# Binder edits against an IS150 InsJ-like helix-turn-helix protein

A histidine at the end of a helix marks this site, amid a surface of tyrosines, acidic residues and hydrophobic side chains. It belongs to the target, the insertion element IS150 protein InsJ-like helix-turn-helix domain-containing protein from Bacillaceae.

Target sequence: MVKFTLEQKINGVKQYLSGVEGHRIIAERIGVHSSVFLNWIKQYELHGNEAFLKRYTNYSVQYKLDVLNYMNDNGTSINETAAIFNIPSPSRVREWLKAFDSGGIDALLFHHVSLLY

The starting design was a helical minibinder of 92 residues: MSERFLELAREAIERLRRRVTPRKRRLIRYALRYGREQPDPEEAYPFTKAGIAIALKVSGLPIEERDEIYEAVRESREALEEIIRRIEEVLA

A model of the two together, with the target as the first chain:
């Protein structure tokens, strides 16, 4: 697992926003996958400096359900949904969707428990 | 609430009224509704903030000015409630 500091994420996004270099070049230089970096850009464009403030990441079952319901009701993509709700990794939303599709609410509960520290 | 916050809120709301599309209206309204339906303020905030964030981006305010609003609403429940009220009124 590679962790990036708040300062590293903001600096990378600001480099992109300067308009000089494309996202792939910047992502490669930082050492982050380009899809993850694109998500950082989308988060910052919506939430500004709050995009990368750490929060407790143990999402409740109700929160996961509400995010999935929002996505279904509005037809937002996984990546768009993650950006809208300031979720650092779109794969979290994808995992919640897969779990719910295969096992309903109980699957979201087990996924939640498995993320305990 | 500061005079600066009220100035930014007024400008954002005027821009939002002119710029919001049916899709963005729905995205904002649903996020704010999900926030209202949460009894715990800590669980409500992610949805409330999402609604505000979409509204402010649609308004076209520069990101630095949006950051000023975000800081104000993070530090003041009165500011948070005021911006939500104005957004909902425009989208009604």
């Amino acid at each position: 697992m590679v962790k990036f500091t708040l300062e590293q994420k903001i600096n990378g996004v600001k480099q992109y926003l300067s308009g000089v270099e494309g996202h792939r070049i910047i992502a490669e230089r930082i050492g982050v996958h380009s899809s993850v970096f694109l998500n950082w850009i989308k988060q910052y464009e919506l939430h500004g400096n709050e995009a990368f403030l750490k929060r407790y990441t143990n999402y409740s079952v109700q929160y996961k359900l509400d995010v999935l319901n929002y996505m279904n009701d509005n037809g937002t993509s996984i990546n768009e949904t993650a950006a809208i709700f300031n979720i650092p990794s779109p794969s979290r939303v994808r995992e919640w969707l897969k779990a719910f599709d295969s096992g309903g609410i109980d699957a979201l509960l087990f996924h939640h428990v498995s993320l305990l520290y | 609430m500061s005079e600066r916050f009220l100035e930014l809120a007024r400008e954002a709301i005027e821009r939002l009224r002119r710029r919001v599309t049916p899709r963005k209206r729905r995205l904002i309204r649903y996020a704010l509704r999900y926030g209202r339906e949460q009894p715990d303020p800590e669980e409500a905030y992610p949805f409330t903030k999402a609604g505000i964030a979409i509204a402010l981006k649609v308004s076209g305010l520069p990101i630095e000015e949006r950051d000023e609003i975000y800081e104000a609403v993070r530090e003041s429940r009165e500011a948070l409630e005021e911006i939500i009220r104005r957004i909902e009124e425009v989208l009604a």

Every structure and every effect on binding described here was computed, not measured. All edits were made in the binder. Each variant was built on and compared with the baseline, the best design up to that point, and its edits were kept only if it improved on it.

## 1. F47L and Y70Q

With F47L and Y70Q, the design was expected to be a much weaker binder. Binder Phe47, in helix 3, had nestled among target Tyr63, Asp66, Val67 and Phe85, while binder Tyr70, in helix 4, hydrogen-bonded to the backbone of target Leu46 and leaned on His47. Both rings were removed, and the complex could no longer be modelled reliably.

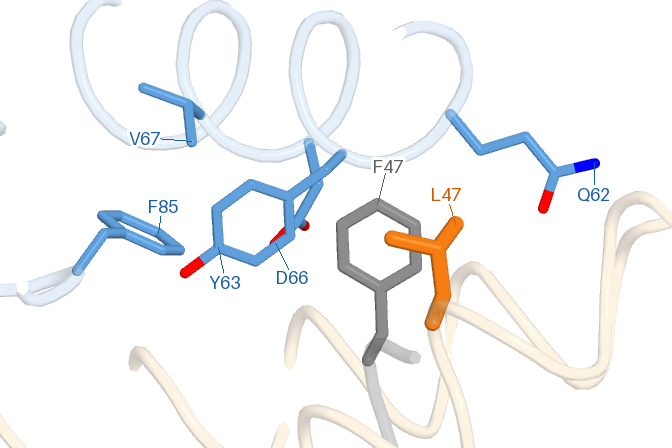
F47L beside target Tyr63, Asp66, Val67 and Phe85, with the old side chain gray, the new one orange and target residues blue. In every panel, a dashed line is a polar contact in that particular model; some don't hold up in repeat predictions, and the text doesn't count them.

## 2. Q38H and K49Q

Q38H with K49Q was predicted to give a far weaker binder. The binder's loop residue Gln38 had hydrogen-bonded to target Asp66, and Lys49 in helix 3 had engaged target His47 and Glu50. Glutamine cannot form lysine's salt bridge, but with no dependable placement for the variant, the cause remained open.

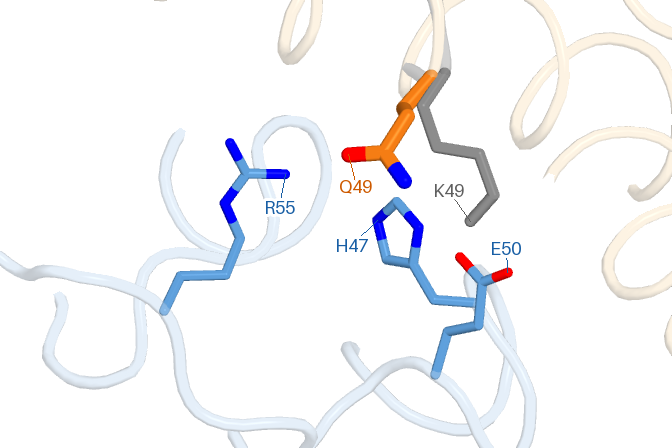
K49Q, laid onto the earlier pose, near target His47, Glu50 and Arg55.

## 3. I63V and R74K

A much weaker binder was expected from I63V and R74K. In helix 4, binder Ile63 had rested against target Tyr44 and Gly48, and Arg74 had formed a salt bridge with target Glu50. The variant had no trustworthy docking position. Both edits kept the chemical class but shortened the side chain, so reach may have mattered.

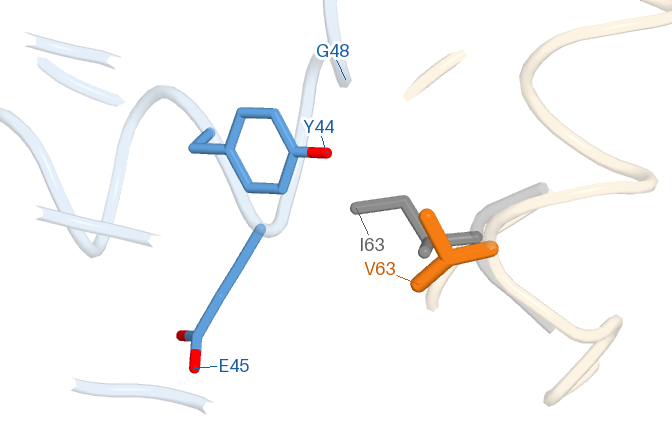
I63V, laid onto the earlier pose, near target Tyr44, Glu45 and Gly48.

## 4. Y70W and R74D

The variant carrying Y70W and R74D was expected to be a far weaker binder, and its placement was uncertain. Tryptophan brought a bulkier ring without a hydroxyl to the position facing target Leu46 and His47. Aspartate put a negative charge where arginine had paired with target Glu50. Either crowding or repulsion could have been responsible.

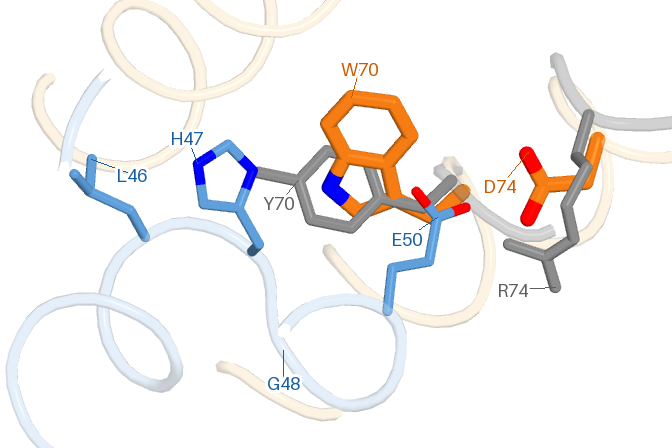
Y70W and R74D, laid onto the earlier pose, near target Leu46, His47 and Glu50.

## 5. R26K and A53K

R26K and A53K together made a much weaker predicted binder. Binder Arg26, in helix 2, had hydrogen-bonded to the backbone of target Asp73 and touched Asn74, while Ala53 in helix 3 lay against target Leu46. No reliable complex emerged. A long, charged lysine plausibly fitted poorly in alanine's close hydrophobic contact.

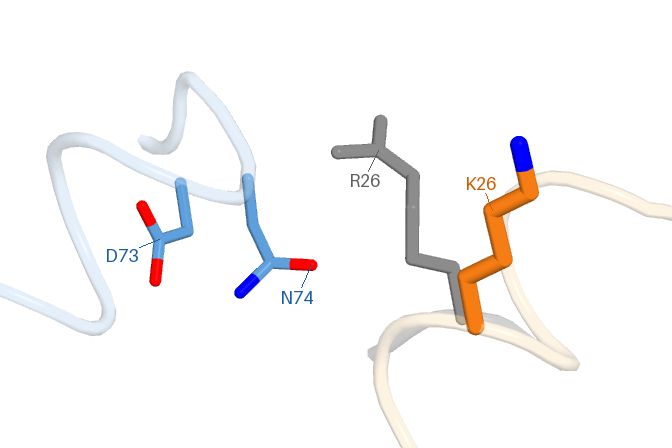
R26K, laid onto the earlier pose, near target Asp73 and Asn74.

## 6. D67N

With D67N alone, the design was expected to be a stronger binder, and it became the baseline. In helix 4, Asn67 still touched target Asn49 and hydrogen-bonded to its backbone, but lacked the aspartate's bond to that side chain. Binder Ala53 also lost contact with target Leu46. These contacts did not explain the gain; shedding a negative charge near target Glu45 and Glu50 may have helped.

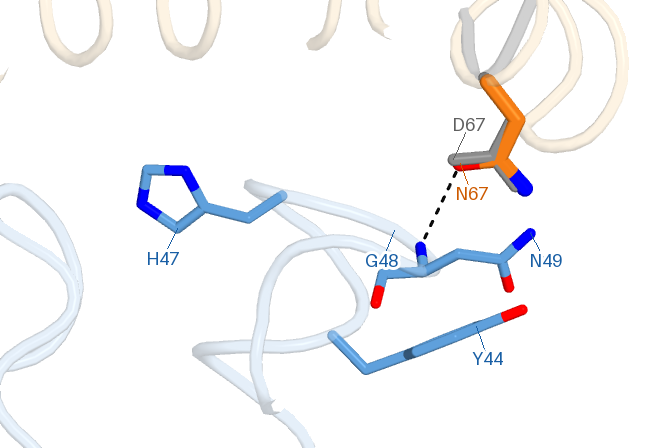
D67N beside target Tyr44, His47, Gly48 and Asn49.

## 7. Y30G and P46R

Y30G with P46R was predicted to give a stronger binder, and both edits were carried forward. Binder Tyr30, in helix 2, had covered target Tyr70, Asp73 and Asn74, whereas glycine only grazed Tyr70. In helix 3, Arg46 kept proline's contact with target Tyr63 and added a hydrogen bond to Thr57, and nearby binder Glu43 now met Tyr63 too. Arginine's reach toward this target loop may have helped, though neither edit was tested alone.

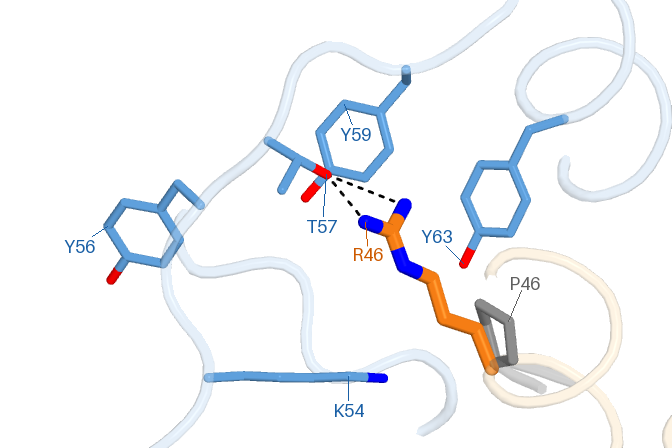
P46R beside target Tyr56, Thr57, Tyr59 and Tyr63.

## 8. R23P and R46H

R23P and R46H left the design expected to be about as strong a binder as the baseline, and were not kept. Proline in helix 2 gave up binder Arg23's salt bridge with target Glu80. His46 stayed against target Tyr63 but lost the hydrogen bond to Thr57. Neither polar link therefore seemed essential, which cautioned against crediting the previous gain to the Thr57 bond.

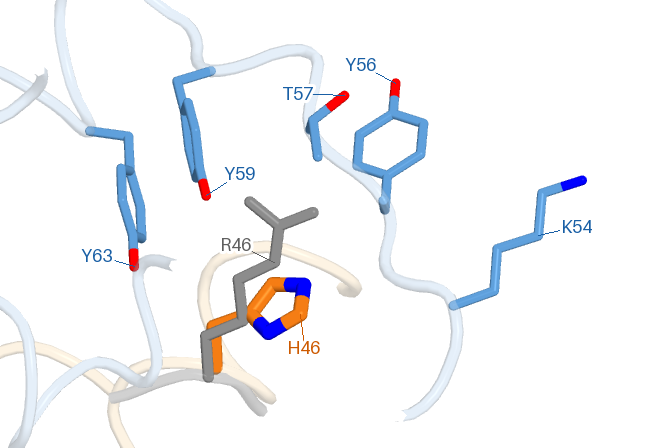
R46H beside target Tyr56, Thr57, Tyr59 and Tyr63.

## 9. Y34H

Y34H was expected to make neither a stronger nor a weaker binder, so the baseline stood. In helix 2, His34 lay against target Asp66 and Tyr70 as the tyrosine had, but without its hydrogen bond to Asp73. That bond apparently contributed little.

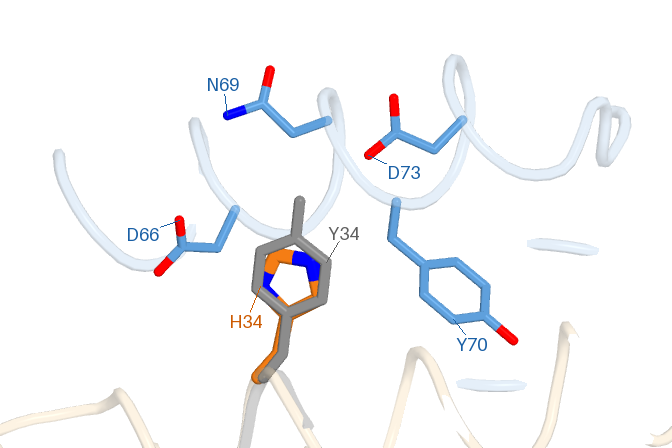
Y34H beside target Asp66, Asn69, Tyr70 and Asp73.

## 10. F47Y and Y70K

A far weaker binder was predicted for F47Y with Y70K, and the variant could not be positioned with confidence. Binder position 47 gained a hydroxyl, which may have been hard to accommodate near target Val67 and Phe85. Binder position 70 lost the ring that had lain against target His47 and Glu50.

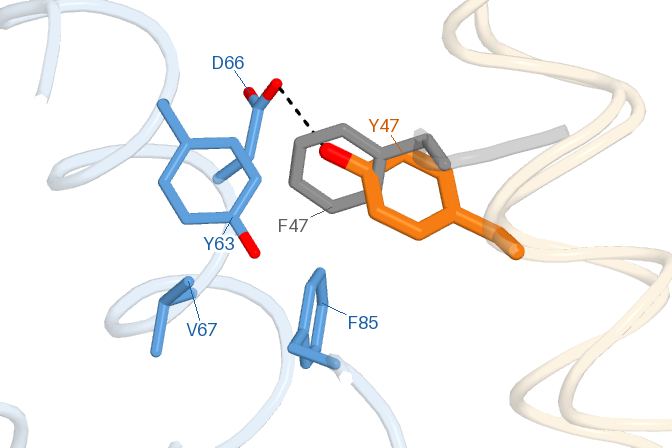
F47Y beside target Tyr63, Asp66, Val67 and Phe85.

## 11. A53E and I63V

Combining A53E and I63V was expected to yield a much weaker binder, with no dependable model of the complex. Glutamate placed a charge where alanine had touched hydrophobic target Leu46, and valine offered less surface to target Tyr44 and Gly48. As in variant 3, the effect of I63V could not be separated from its partner's.

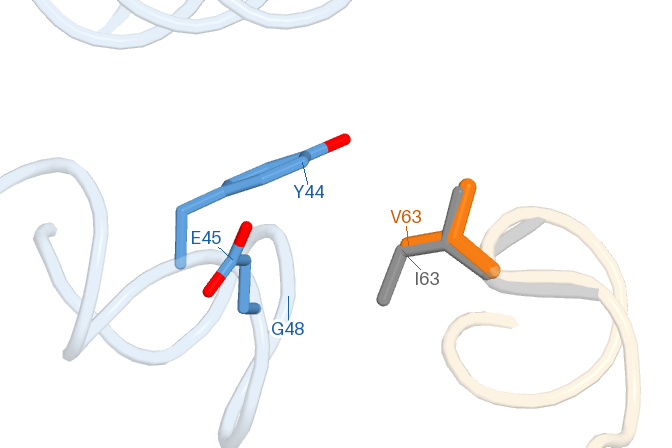
I63V, laid onto the earlier pose, near target Tyr44, Glu45 and Gly48.

## 12. Y70L and R74V

With Y70L and R74V, the design was expected to be a far weaker binder, and its docking was unresolved. Aliphatic side chains could supply neither the hydrogen bond to the backbone of target Leu46 nor the salt bridge with Glu50. The target's carboxylate may have been left facing an unsuitably nonpolar patch.

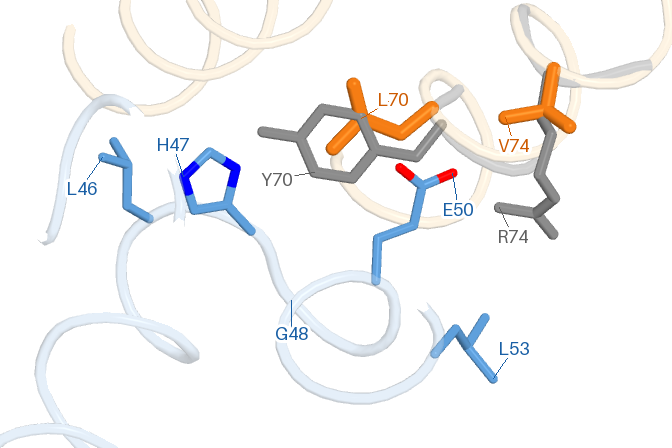
Y70L and R74V, laid onto the earlier pose, near target Leu46, His47, Glu50 and Leu53.

## 13. L27E and I54R

L27E and I54R gave a much weaker predicted binder. In helix 2, Glu27 kept the backbone hydrogen bond to target Tyr70 and the contact with Asn74, but lost leucine's packing against Tyr70. In helix 3, Arg54 still touched target Ile84 and took over the Glu80 salt bridge from binder Arg23. The new bridge thus only replaced an old one, while two hydrophobic positions became charged, probably at a cost.

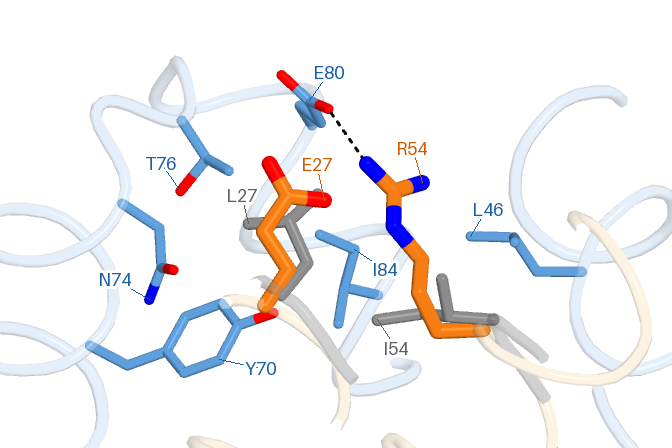
L27E and I54R beside target Tyr70, Asn74, Glu80 and Ile84.

## 14. E42M and Y70H

The design with E42M and Y70H was expected to be a binder of similar strength, and the baseline was retained. Binder position 42, in helix 3, made no lasting target contact before or after. His70 touched target Glu50 but gave up the Leu46 backbone bond and the His47 contact. Meanwhile binder Ala53 reached target His47 and Asn67 hydrogen-bonded to target Tyr44, perhaps in compensation. Tyrosine was therefore not indispensable here.

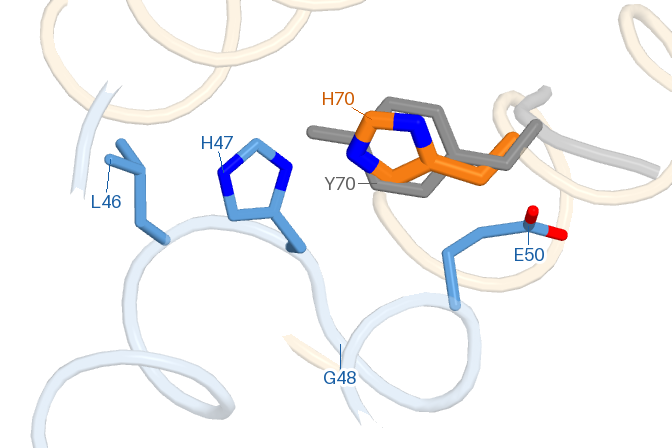
Y70H beside target Leu46, His47, Gly48 and Glu50.

## 15. Y34K and K49H

A stronger binder was expected from Y34K with K49H, and this variant became the baseline. Lys34 traded tyrosine's contacts with target Tyr70 and Asp73 for a salt bridge with Asp66 and contact with Asn69. His49 gave up lysine's salt bridge with target Glu50, but hydrogen-bonded to His47 and fitted against Glu50 and Tyr56. Binder Arg46 also met target Tyr56 and bonded to the backbones of Arg55 and Asn58. Charge pairing and closer engagement of this loop may both have contributed.

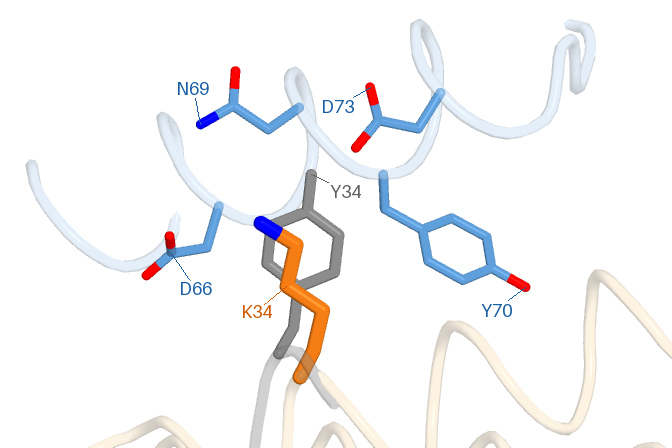
Y34K beside target Asp66, Asn69, Tyr70 and Asp73.

## 16. E43S and A50F

E43S and A50F were expected to produce a much weaker binder. In helix 3, Ser43 lost glutamate's contact with target Tyr63 and only brushed Ser60. Phe50 met target Ile84 and Phe85, just as alanine had. Its bulk may have displaced helix 2, since binder Arg23 lost its salt bridge with target Glu80, and Leu27 lost its bond to target Tyr70 and its contact with Asn74.

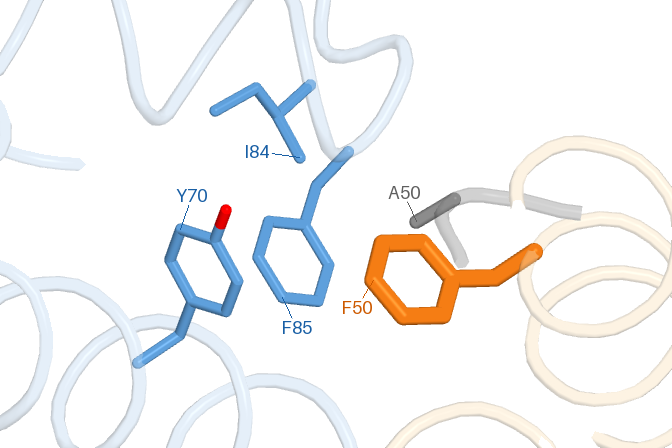
A50F beside target Tyr70, Ile84 and Phe85.

## 17. I63P

The single edit I63P was predicted to make a far weaker binder, and left no reliable placement on the target. Proline lacks a backbone NH and may have distorted helix 4. It also offered less side chain to target Tyr44 and Gly48, a shortfall shared with valine in variants 3 and 11.

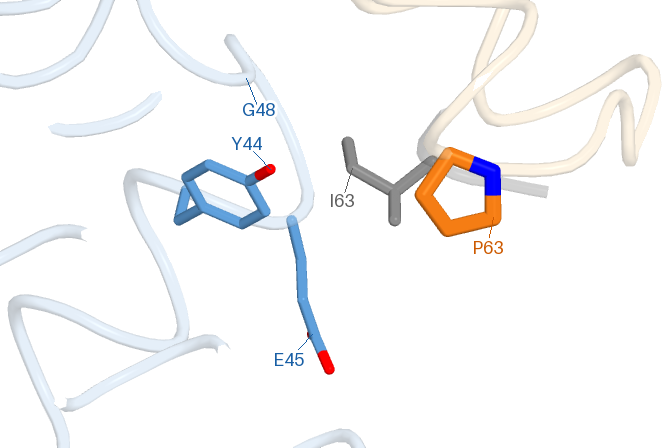
I63P beside target Tyr44, Glu45 and Gly48.

## 18. E42H and R74H

With E42H and R74H, a much weaker binder was expected. In this baseline, binder Glu42 had formed a salt bridge with target Arg55, and Arg74 one with target Glu50. The largely neutral histidines kept neither, making only glancing contact with target Tyr56 and Glu50. Binder Arg46 also exchanged its backbone bonds to target Arg55 and Asn58 for one to Tyr56. Lost charge pairing was a likely cause.

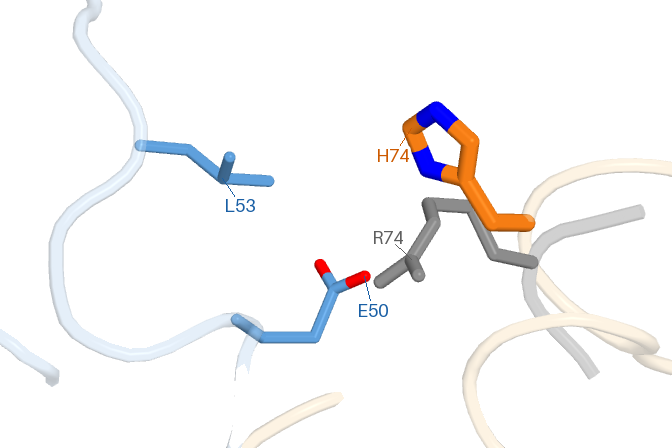
R74H beside target Glu50 and Leu53.

## 19. H49R

H49R was expected to give a weaker binder. Arg49 hydrogen-bonded to the side chain and backbone of target His47 and formed a salt bridge with Glu50, but lost histidine's contact with Tyr56. Binder Tyr45 also parted from target Arg55, and Arg46 lost its backbone bonds to Arg55 and Asn58. A compact ring seemed to support the fit against this loop better than a long cation.

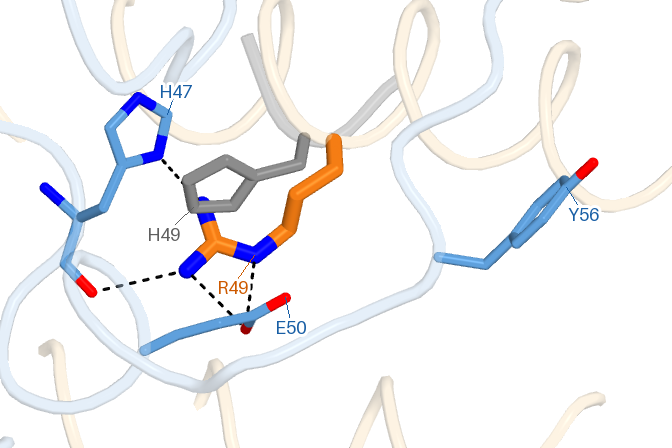
H49R beside target His47, Glu50 and Tyr56.

## The final design

Variant 15 was the best overall, carrying Y30G, Y34K, P46R, K49H and D67N. Its interface was modelled with confidence, and it was expected to be a much stronger binder than the starting design.

Final sequence: MSERFLELAREAIERLRRRVTPRKRRLIRGALRKGREQPDPEEAYRFTHAGIAIALKVSGLPIEERNEIYEAVRESREALEEIIRRIEEVLA

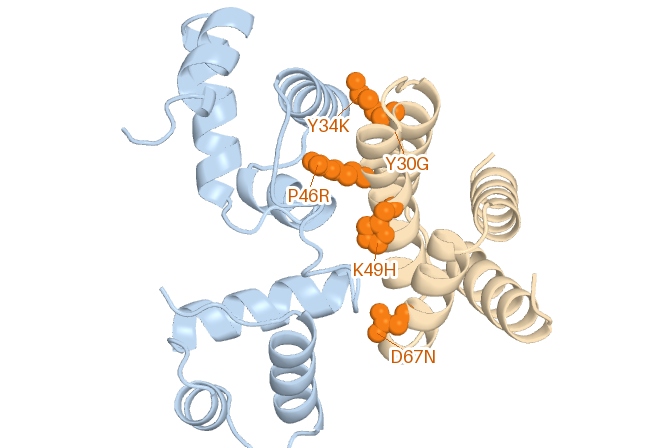
The whole final complex, with the target pale blue, the binder pale orange and side chains that differ from the start shown as orange spheres.

## What the target wants from a binder

The predictions favored a hydrophobic centre on the binder: Phe47 against target Tyr63, Val67 and Phe85, small Ala50 and Ala53 against Ile84 and Leu46 respectively, and Ile54 against Ile84. On either side, binder Leu27 covered target Tyr70 and Ile63 covered Tyr44.

Around that centre, they favored neutral Asn67 by target Asn49, and His49 between target His47 and Tyr56, with binder Arg46 reaching the neighboring loop backbone. Binder Lys34, Glu42 and Arg74 supplied opposite charges to target Asp66, Arg55 and Glu50. At binder position 70, tyrosine or histidine was acceptable.

The predictions argued against proline at binder position 63 and arginine at 49. Less certainly, because the evidence came from paired edits, they argued against bulk at 50, charge at 27, 53 or 54, shortening Ile63, and replacing Phe47 or Arg74. An added salt bridge was no assurance of stronger predicted binding when the surrounding fit was lost.